Client: My target is PdeM, a ligase-associated DNA damage response endonuclease from Pseudomonadota.

Target sequence: MTAVHRANAIAAAGLVGLAGECAVCDPRGVLYFPDFGLLAVSDLHLEKGSAIARRGALIPPYDTVATLARLAEAVADYQPRTVVSLGDSFHDGWGAERLPLPFRQRLEVLMTGRDWFWVTGNHDPDAPADLPGETVRELAFGSLILRHEPSGTYVEGEVAGHLHPCARIVQRGRSVRRRCFAGDGSRMIMPAFGAYTGSLNVLDRAYRGLFRHETLMAYMLGADRVFAMPGSMLRPG

Starting minibinder: MSKGEKEELKMELHQFIDDLWLEYLEKGKNLSEKELVEEVKKIAREYYKDPKDYQELVEVLREFAREEFGF

Predicted structure:
Amino acid sequence: MTAVHRANAIAAAGLVGLAGECAVCDPRGVLYFPDFGLLAVSDLHLEKGSAIARRGALIPPYDTVATLARLAEAVADYQPRTVVSLGDSFHDGWGAERLPLPFRQRLEVLMTGRDWFWVTGNHDPDAPADLPGETVRELAFGSLILRHEPSGTYVEGEVAGHLHPCARIVQRGRSVRRRCFAGDGSRMIMPAFGAYTGSLNVLDRAYRGLFRHETLMAYMLGADRVFAMPGSMLRPG
Amino acid sequence: MSKGEKEELKMELHQFIDDLWLEYLEKGKNLSEKELVEEVKKIAREYYKDPKDYQELVEVLREFAREEFGF
């Protein structure tokens, strides 16, 4: 099975409309916009490392390596012209320190041949001082506005992160909880991509006023596809 | 198959069964034991060329389904 064949199968299963734009909800937690060649990812939570230095370089923790490897797979599959990370890209503890060489090399490989943006919010933690790519507060692509935190007012075409949505389904004594994309056709809040990142049920009060209740969908992450569940099927917890 | 191998297999099947359950719910359907067994057989046929090998897998699945899902 080639990467192109798998990407086509994922696209067919996760295709959604967002403010008149076509989007693919990928089960790995990335959002792809074919018309723009745009790949969005949220809440990477990269850690700099804790191992004793060898030849002056830090060794990244396993979860950071795994996170970048997963992102690299998605980038290879979609071959995007542009990648956007929607904030909370770096875990606490970086400060304005230089990016360790092994991290920078991995990022530079991912950035080769494309534009790379880091979206930040008002309260983002410190990023590495020498971070490659371009840092911005928000981006516009056609009718889309890409931001770290959801706006407090209803905005057509907003793609945001920060809230780490998950969804829970309960029926016939069974319960399944998964990270999800949460969208109502006009706003999409992306799942956290980073390993070991907590999640917040879409029905939590933190989401109050962010979605049209009657059109809310949770796109729950599965192994090979997302599962689209209407808001009426969701349960708290 | 040993007891330890059965338990490892049941752990691996858990996400598959949950995903299949979500797929049926997405379509407005309820997953039955018969449907679960048929889906597992489809996958097993891709992995095992000898029918005896996937028949054992199906028996582990039925045991797991009865214990965990009330089929």

How does the binder sit?

Consultant: All structures and binding outcomes here are computed predictions, not measurements. The binder's first helix lies across the target's strands. Binder residues run to 71, so higher numbers belong to the target.

Trp21 and Leu22 cover a hydrophobic patch around Ile169 and Val176, with Leu22 also reaching Met220, Phe227 and Met229. Around them, Asp18, Asp19 and Glu26 form salt bridges with Arg174, Arg178 and Arg225, respectively. Glu23 rests on Phe227, Asn30 on Arg172 and Phe69 on Arg174.

Client: What does Asp19→Glu/Leu22→Ile/Phe69→Asp do?

Consultant: The modelled interaction gets much weaker, so the starting design remains the current lead. No reliable pose emerges. Isoleucine branches nearer the backbone and may fit Leu22's patch poorly, but the variant also lengthens the acid facing Arg178 and removes the ring against Arg174.

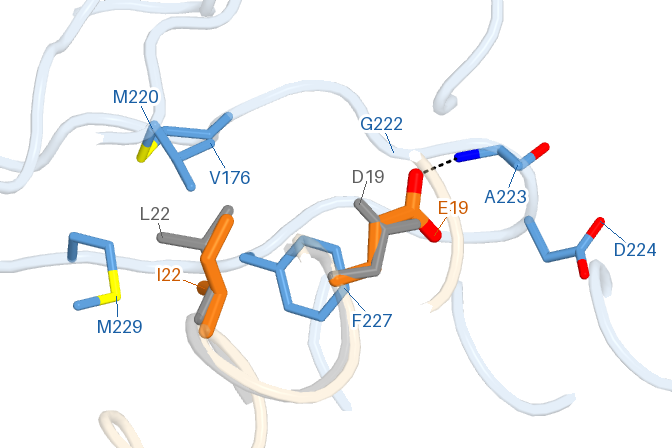
Leu22→Ile and Asp19→Glu, with old side chains gray, new ones orange and target residues, including Val176, Ala223 and Phe227, blue. Here and below, any dashes link polar atoms that lie close in one sampled model; the text counts only contacts that most of the models share.

Client: And Asp19→Glu/Glu26→Gly?

Consultant: This weakens the predicted interaction sharply. Glu19 keeps the hydrogen bond to Ala223's backbone but loses the Arg178 salt bridge. Gly26 gives up Arg225, Phe227 and a hydrogen bond to Ala228's backbone, and glycine may also loosen the helix.

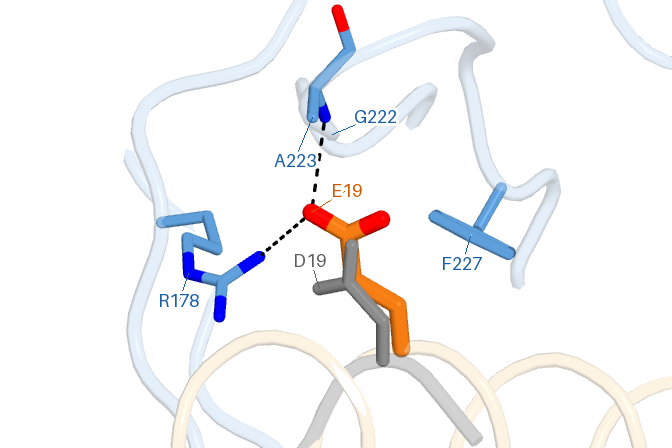
Asp19→Glu beside target Arg178, Ala223 and Phe227.

Client: What about Asp19→Glu/Trp21→Phe/Leu25→Arg?

Consultant: Modelled binding is far weaker, with no dependable placement to inspect. Phenylalanine offers less surface than the tryptophan that spanned Ile169, Gln171, Arg174 and Val176. Arginine brings charge where Leu25 grazed a largely nonpolar patch. Any of the three mutations could contribute.

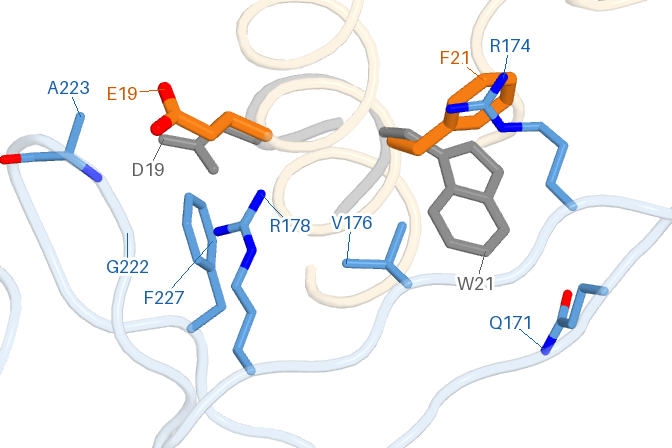
Asp19→Glu and Trp21→Phe overlaid on the earlier pose, near target Arg174, Val176 and Arg178.

Client: How does Asp18→Tyr/Asp19→Met/Phe69→Ser fare?

Consultant: Its computed interaction is much weaker, and its pose is uncertain. The acids that paired with Arg174 and Arg178 are both gone, as is the ring against Arg174, so lost charge pairing is a plausible cause.

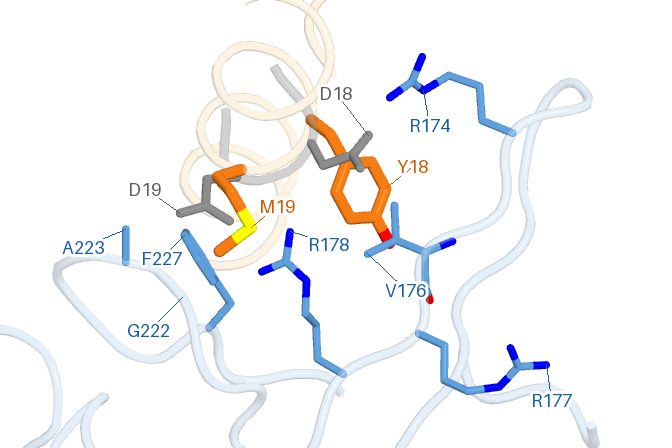
Asp18→Tyr and Asp19→Met overlaid on the earlier pose, near target Arg174, Arg178 and Phe227.

Client: What happens with His14→Lys/Ser32→Thr/Ile43→Phe?

Consultant: The modelled interaction gets stronger, and this becomes the current lead. The contacts don't explain why. None of these positions touched the target steadily before, Lys14 now sits near the similarly charged Arg174, and Asn30 loses its packing against Arg172.

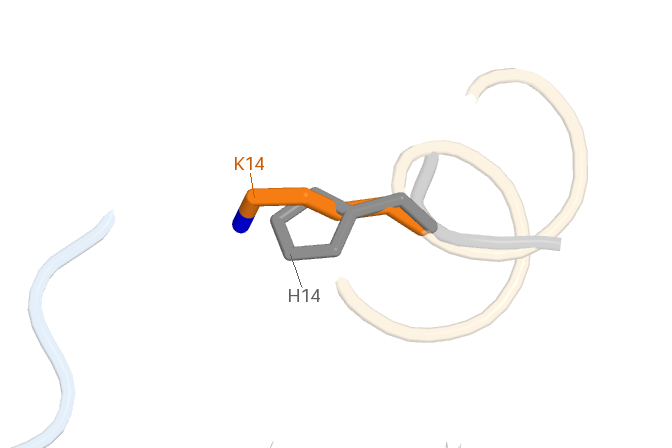
His14→Lys, with no target residue near enough to draw.

Client: From there, Glu26→Arg/Glu68→Arg/Phe69→Pro?

Consultant: Predicted binding becomes far weaker, leaving no trustworthy pose. Glu26 paired with Arg225, and Glu68 made a backbone hydrogen bond with Arg174, so arginines here probably face repulsion. Proline removes Phe69's ring and may distort the third helix.

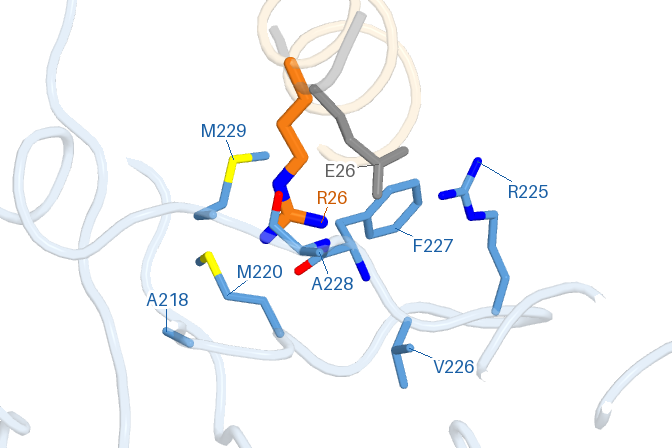
Glu26→Arg overlaid on the earlier pose, near target Arg225, Phe227 and Ala228.

Client: And Leu22→Tyr/Phe69→Leu?

Consultant: The result is a much weaker modelled interaction, without a reliable pose. Leu22 nestled among Ile169, Val176, Arg178, Met220, Phe227 and Met229, where a bulky ring with a hydroxyl may not fit. Changing Phe69, beside Arg174, could matter too.

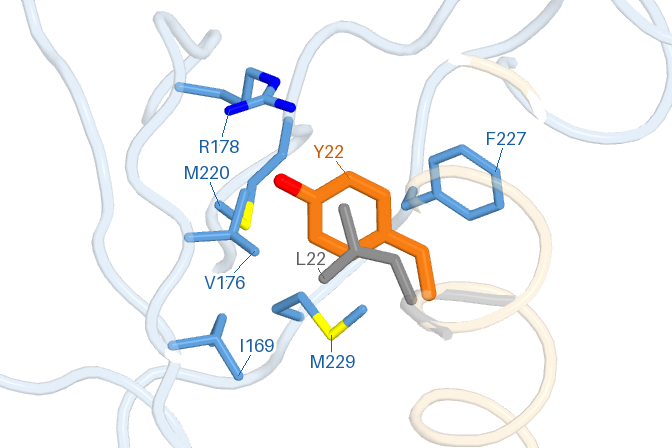
Leu22→Tyr among target Ile169, Val176, Met220 and Phe227.

Client: What about Ile17→Ala/Leu25→Val?

Consultant: This pair strengthens the predicted interaction and is carried forward. Where Leu25 only brushed the target, Val25 packs against Ile169, Gln171 and Met229. Ala17 gives up a faint contact with Arg174. Meanwhile Gln15 gains contact with Ala223, Trp21 with Val170 and Glu26 with Met229. Smaller side chains may let the helix settle closer, though neither mutation is tested alone.

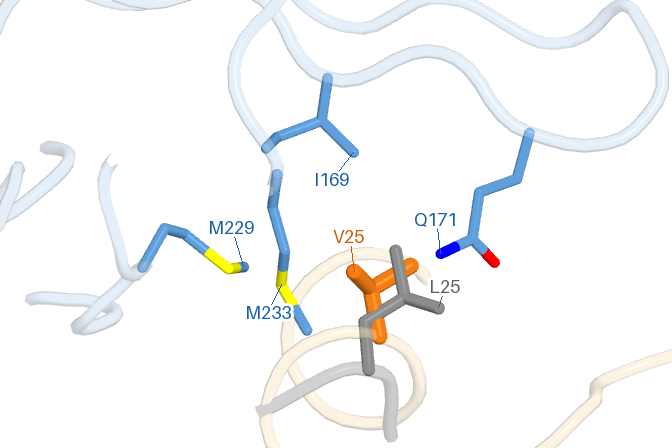
Leu25→Val beside target Ile169, Gln171, Met229 and Met233.

Client: How about Glu23→Asp/Val25→Glu/Leu36→Tyr?

Consultant: The modelled interaction gets weaker, so the current lead stays. Asp23 adds a salt bridge to Arg225, Glu25 adds one to Arg172, and Tyr36 hydrogen-bonds to Arg174. However, position 25 leaves Ile169 and Met229, and the recent Gln15 and Trp21 gains vanish. The new polar contacts apparently cannot repay the lost packing.

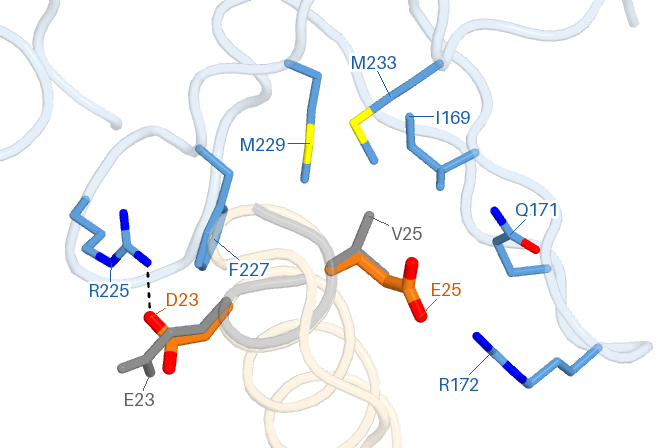
Val25→Glu and Glu23→Asp near target Ile169, Arg172, Arg225 and Phe227.

Client: What does Gln15→Gly/Asp19→Glu/Val25→Arg give?

Consultant: A far weaker computed interaction. Gly15 loses Ala223, while Glu19 retains Arg178. Arg25 hydrogen-bonds to Gln171 and reaches Met233 but abandons Ile169 and Met229. Leu22 also comes off Ile169, and Glu23 off Phe227, suggesting a poorly seated helix.

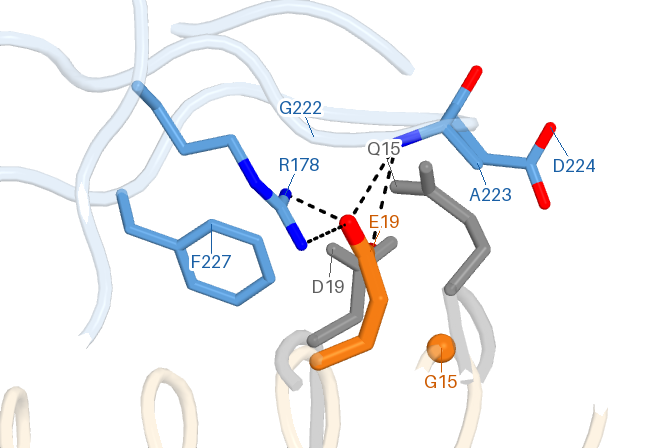
Asp19→Glu and Gln15→Gly near target Arg178, Ala223 and Phe227.

Client: And Gln15→Glu/Glu26→Lys/Leu36→Tyr?

Consultant: Modelled binding weakens greatly. Lys26 keeps only Met229, losing the glutamate's hold on Arg225, Phe227 and Ala228. Glu23 pairs with Arg225 instead but leaves Phe227, and Leu22 loses Arg178. Glu15 trades Ala223 for a backbone hydrogen bond with Arg178, while position 36 still just grazes Arg174. The charge reversal at 26 seems the likeliest cause.

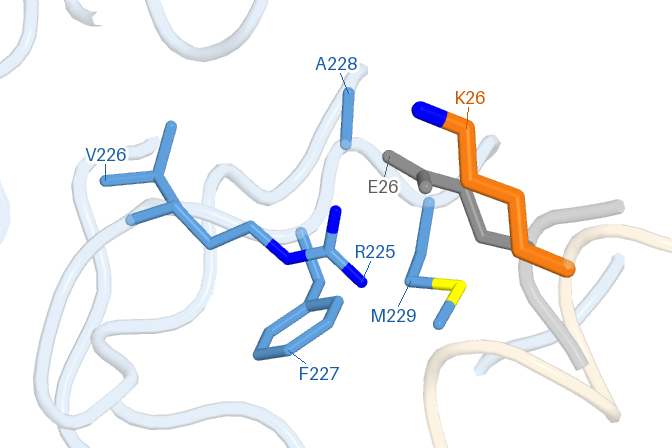
Glu26→Lys beside target Arg225, Phe227, Ala228 and Met229.

Client: What about Gln15→Glu/Asp19→Glu/Val25→Arg?

Consultant: Against the current lead, the predicted interaction is much weaker. Glu15 leaves Ala223 and only skims Arg178, and Arg25 again exchanges Ile169 and Met229 for Met233 and a hydrogen bond to Gln171. Glu19 keeps its salt bridge, so lost packing may be the problem, although the longer acid could contribute.

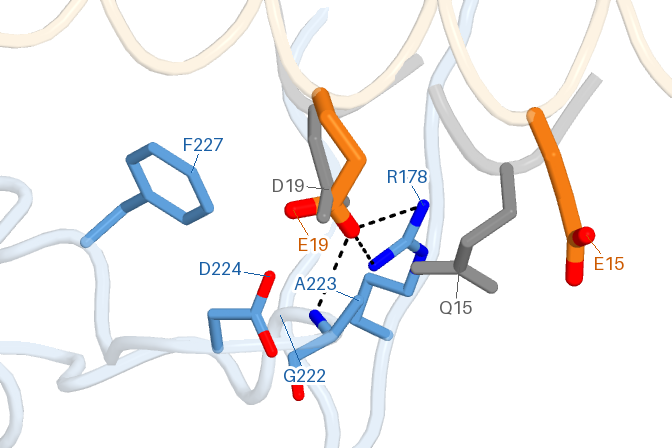
Asp19→Glu and Gln15→Glu near target Arg178, Ala223 and Asp224.

Client: How does Met11→Lys/Glu33→Asp/Ala65→Val fare?

Consultant: The modelled interaction gets stronger, making this the current lead. None of these positions touches the target steadily before or after, so the contacts offer no explanation.

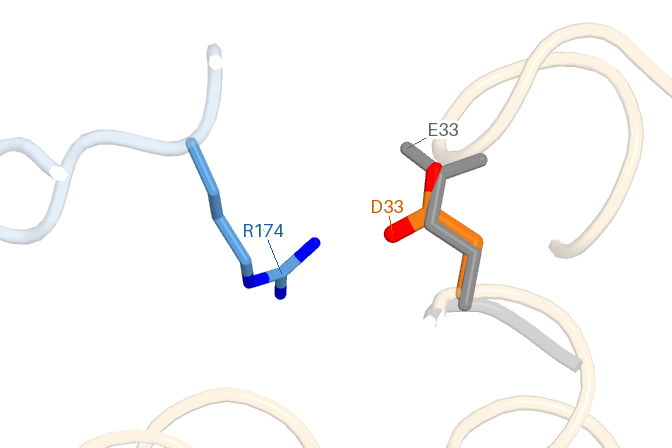
Glu33→Asp with target Arg174.

Client: And Ala17→Asp/Glu23→Arg?

Consultant: Together they make computed binding far weaker. Asp17 gains a salt bridge and a backbone hydrogen bond with Arg174, but Arg23, still on Phe227, puts positive charge beside Arg225. Asp19 ends up near the target's Asp224, and Gln15, Asn30 and Leu36 lose contacts with Ala223, Arg172 and Arg174, respectively. Repulsion and these losses probably outweigh the new pairing.

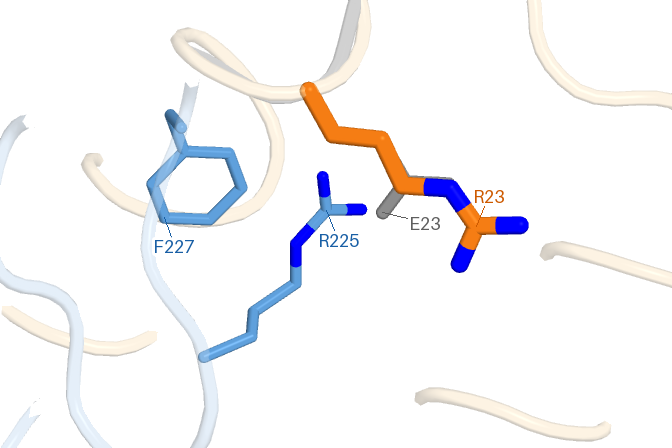
Glu23→Arg beside target Arg225 and Phe227.

Client: What happens with Glu46→Asp/Pro51→Tyr/Gln55→Lys?

Consultant: The modelled interaction is essentially unchanged, and the mutations are not kept. These positions in the second and third helices make no lasting target contact in either form.

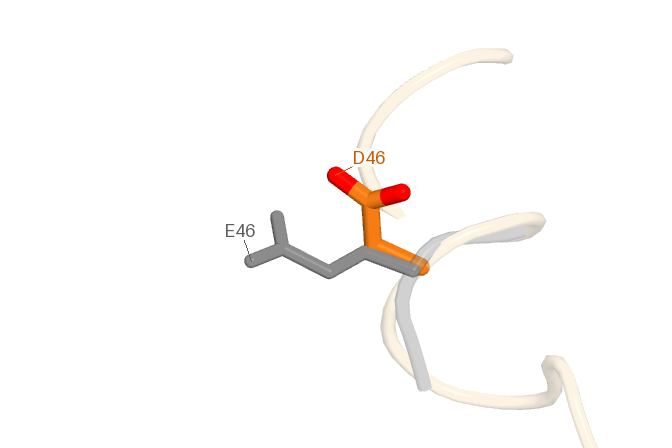
Glu46→Asp, with no target residue near enough to draw.

Client: And Asp19→Glu/Trp21→Phe/Val25→Arg?

Consultant: Predicted binding comes out much weaker. Phe21 touches the same residues as tryptophan, presumably with less surface. Glu19 keeps Arg178 but approaches the negative Asp224. Arg25 retains Ile169 and Met229 this time, trading Gln171 for Met233. Asn30 and Leu31 pick up Gln171, but Asp18's salt bridge to Arg174 and Asn30's hydrogen bond to Arg172 disappear. The cost cannot be assigned to one mutation.

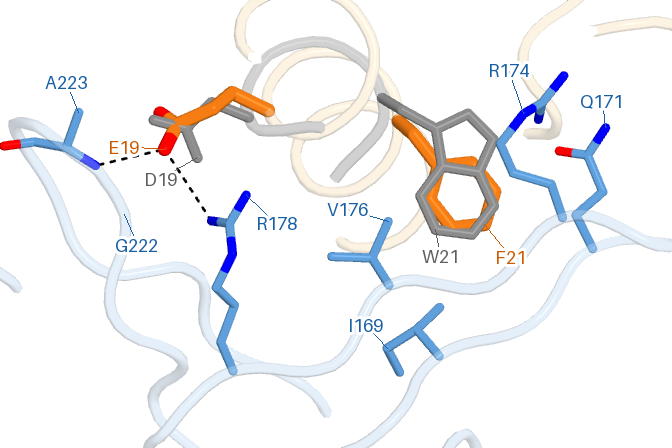
Trp21→Phe and Asp19→Glu near target Ile169, Arg174, Val176 and Arg178.

Client: Which design is best overall?

Consultant: The one carrying Met11→Lys/His14→Lys/Ile17→Ala/Leu25→Val/Ser32→Thr/Glu33→Asp/Ile43→Phe/Ala65→Val. Its modelled interaction is far stronger than the starting design's, and its interface is confidently predicted.

Final sequence: MSKGEKEELKKELKQFADDLWLEYVEKGKNLTDKELVEEVKKFAREYYKDPKDYQELVEVLREFVREEFGF

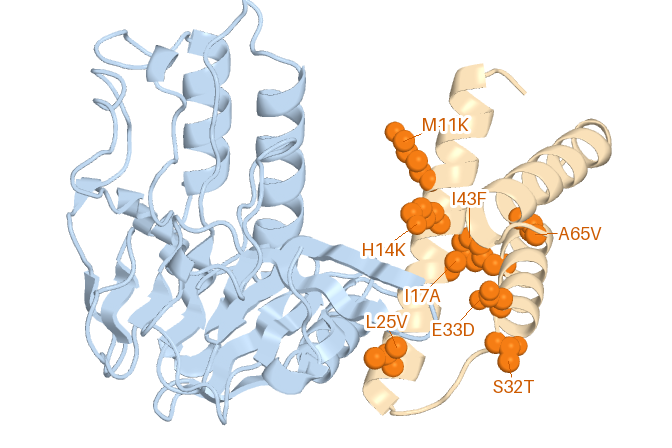
The final complex, with the target pale blue, the binder pale orange and side chains that differ from the start as orange spheres.

Client: What does this target want from a binder?

Consultant: The predictions favor a helix with a hydrophobic center and acidic edges. Trp21, Leu22 and a compact Val25 cover the patch formed by Ile169, Val176, Phe227 and Met229. Asp18, Asp19 and Glu26 meet Arg174, Arg178 and Arg225, with the latter two acids also bonding to the target's backbone. Glu23 rests on Phe227, Asn30 engages Arg172, and Leu36, Glu68 and Phe69 gather around Arg174.

They disfavor positive charge at 23 or 26, either charge at 25, and replacing Trp21, Leu22 or Phe69. Even the conservative Asp19→Glu appears only in variants with much weaker predicted binding. Because the mutations always come in groups, these preferences are inferences, but the pattern favors preserving close packing and existing salt bridges over adding new ones at their expense.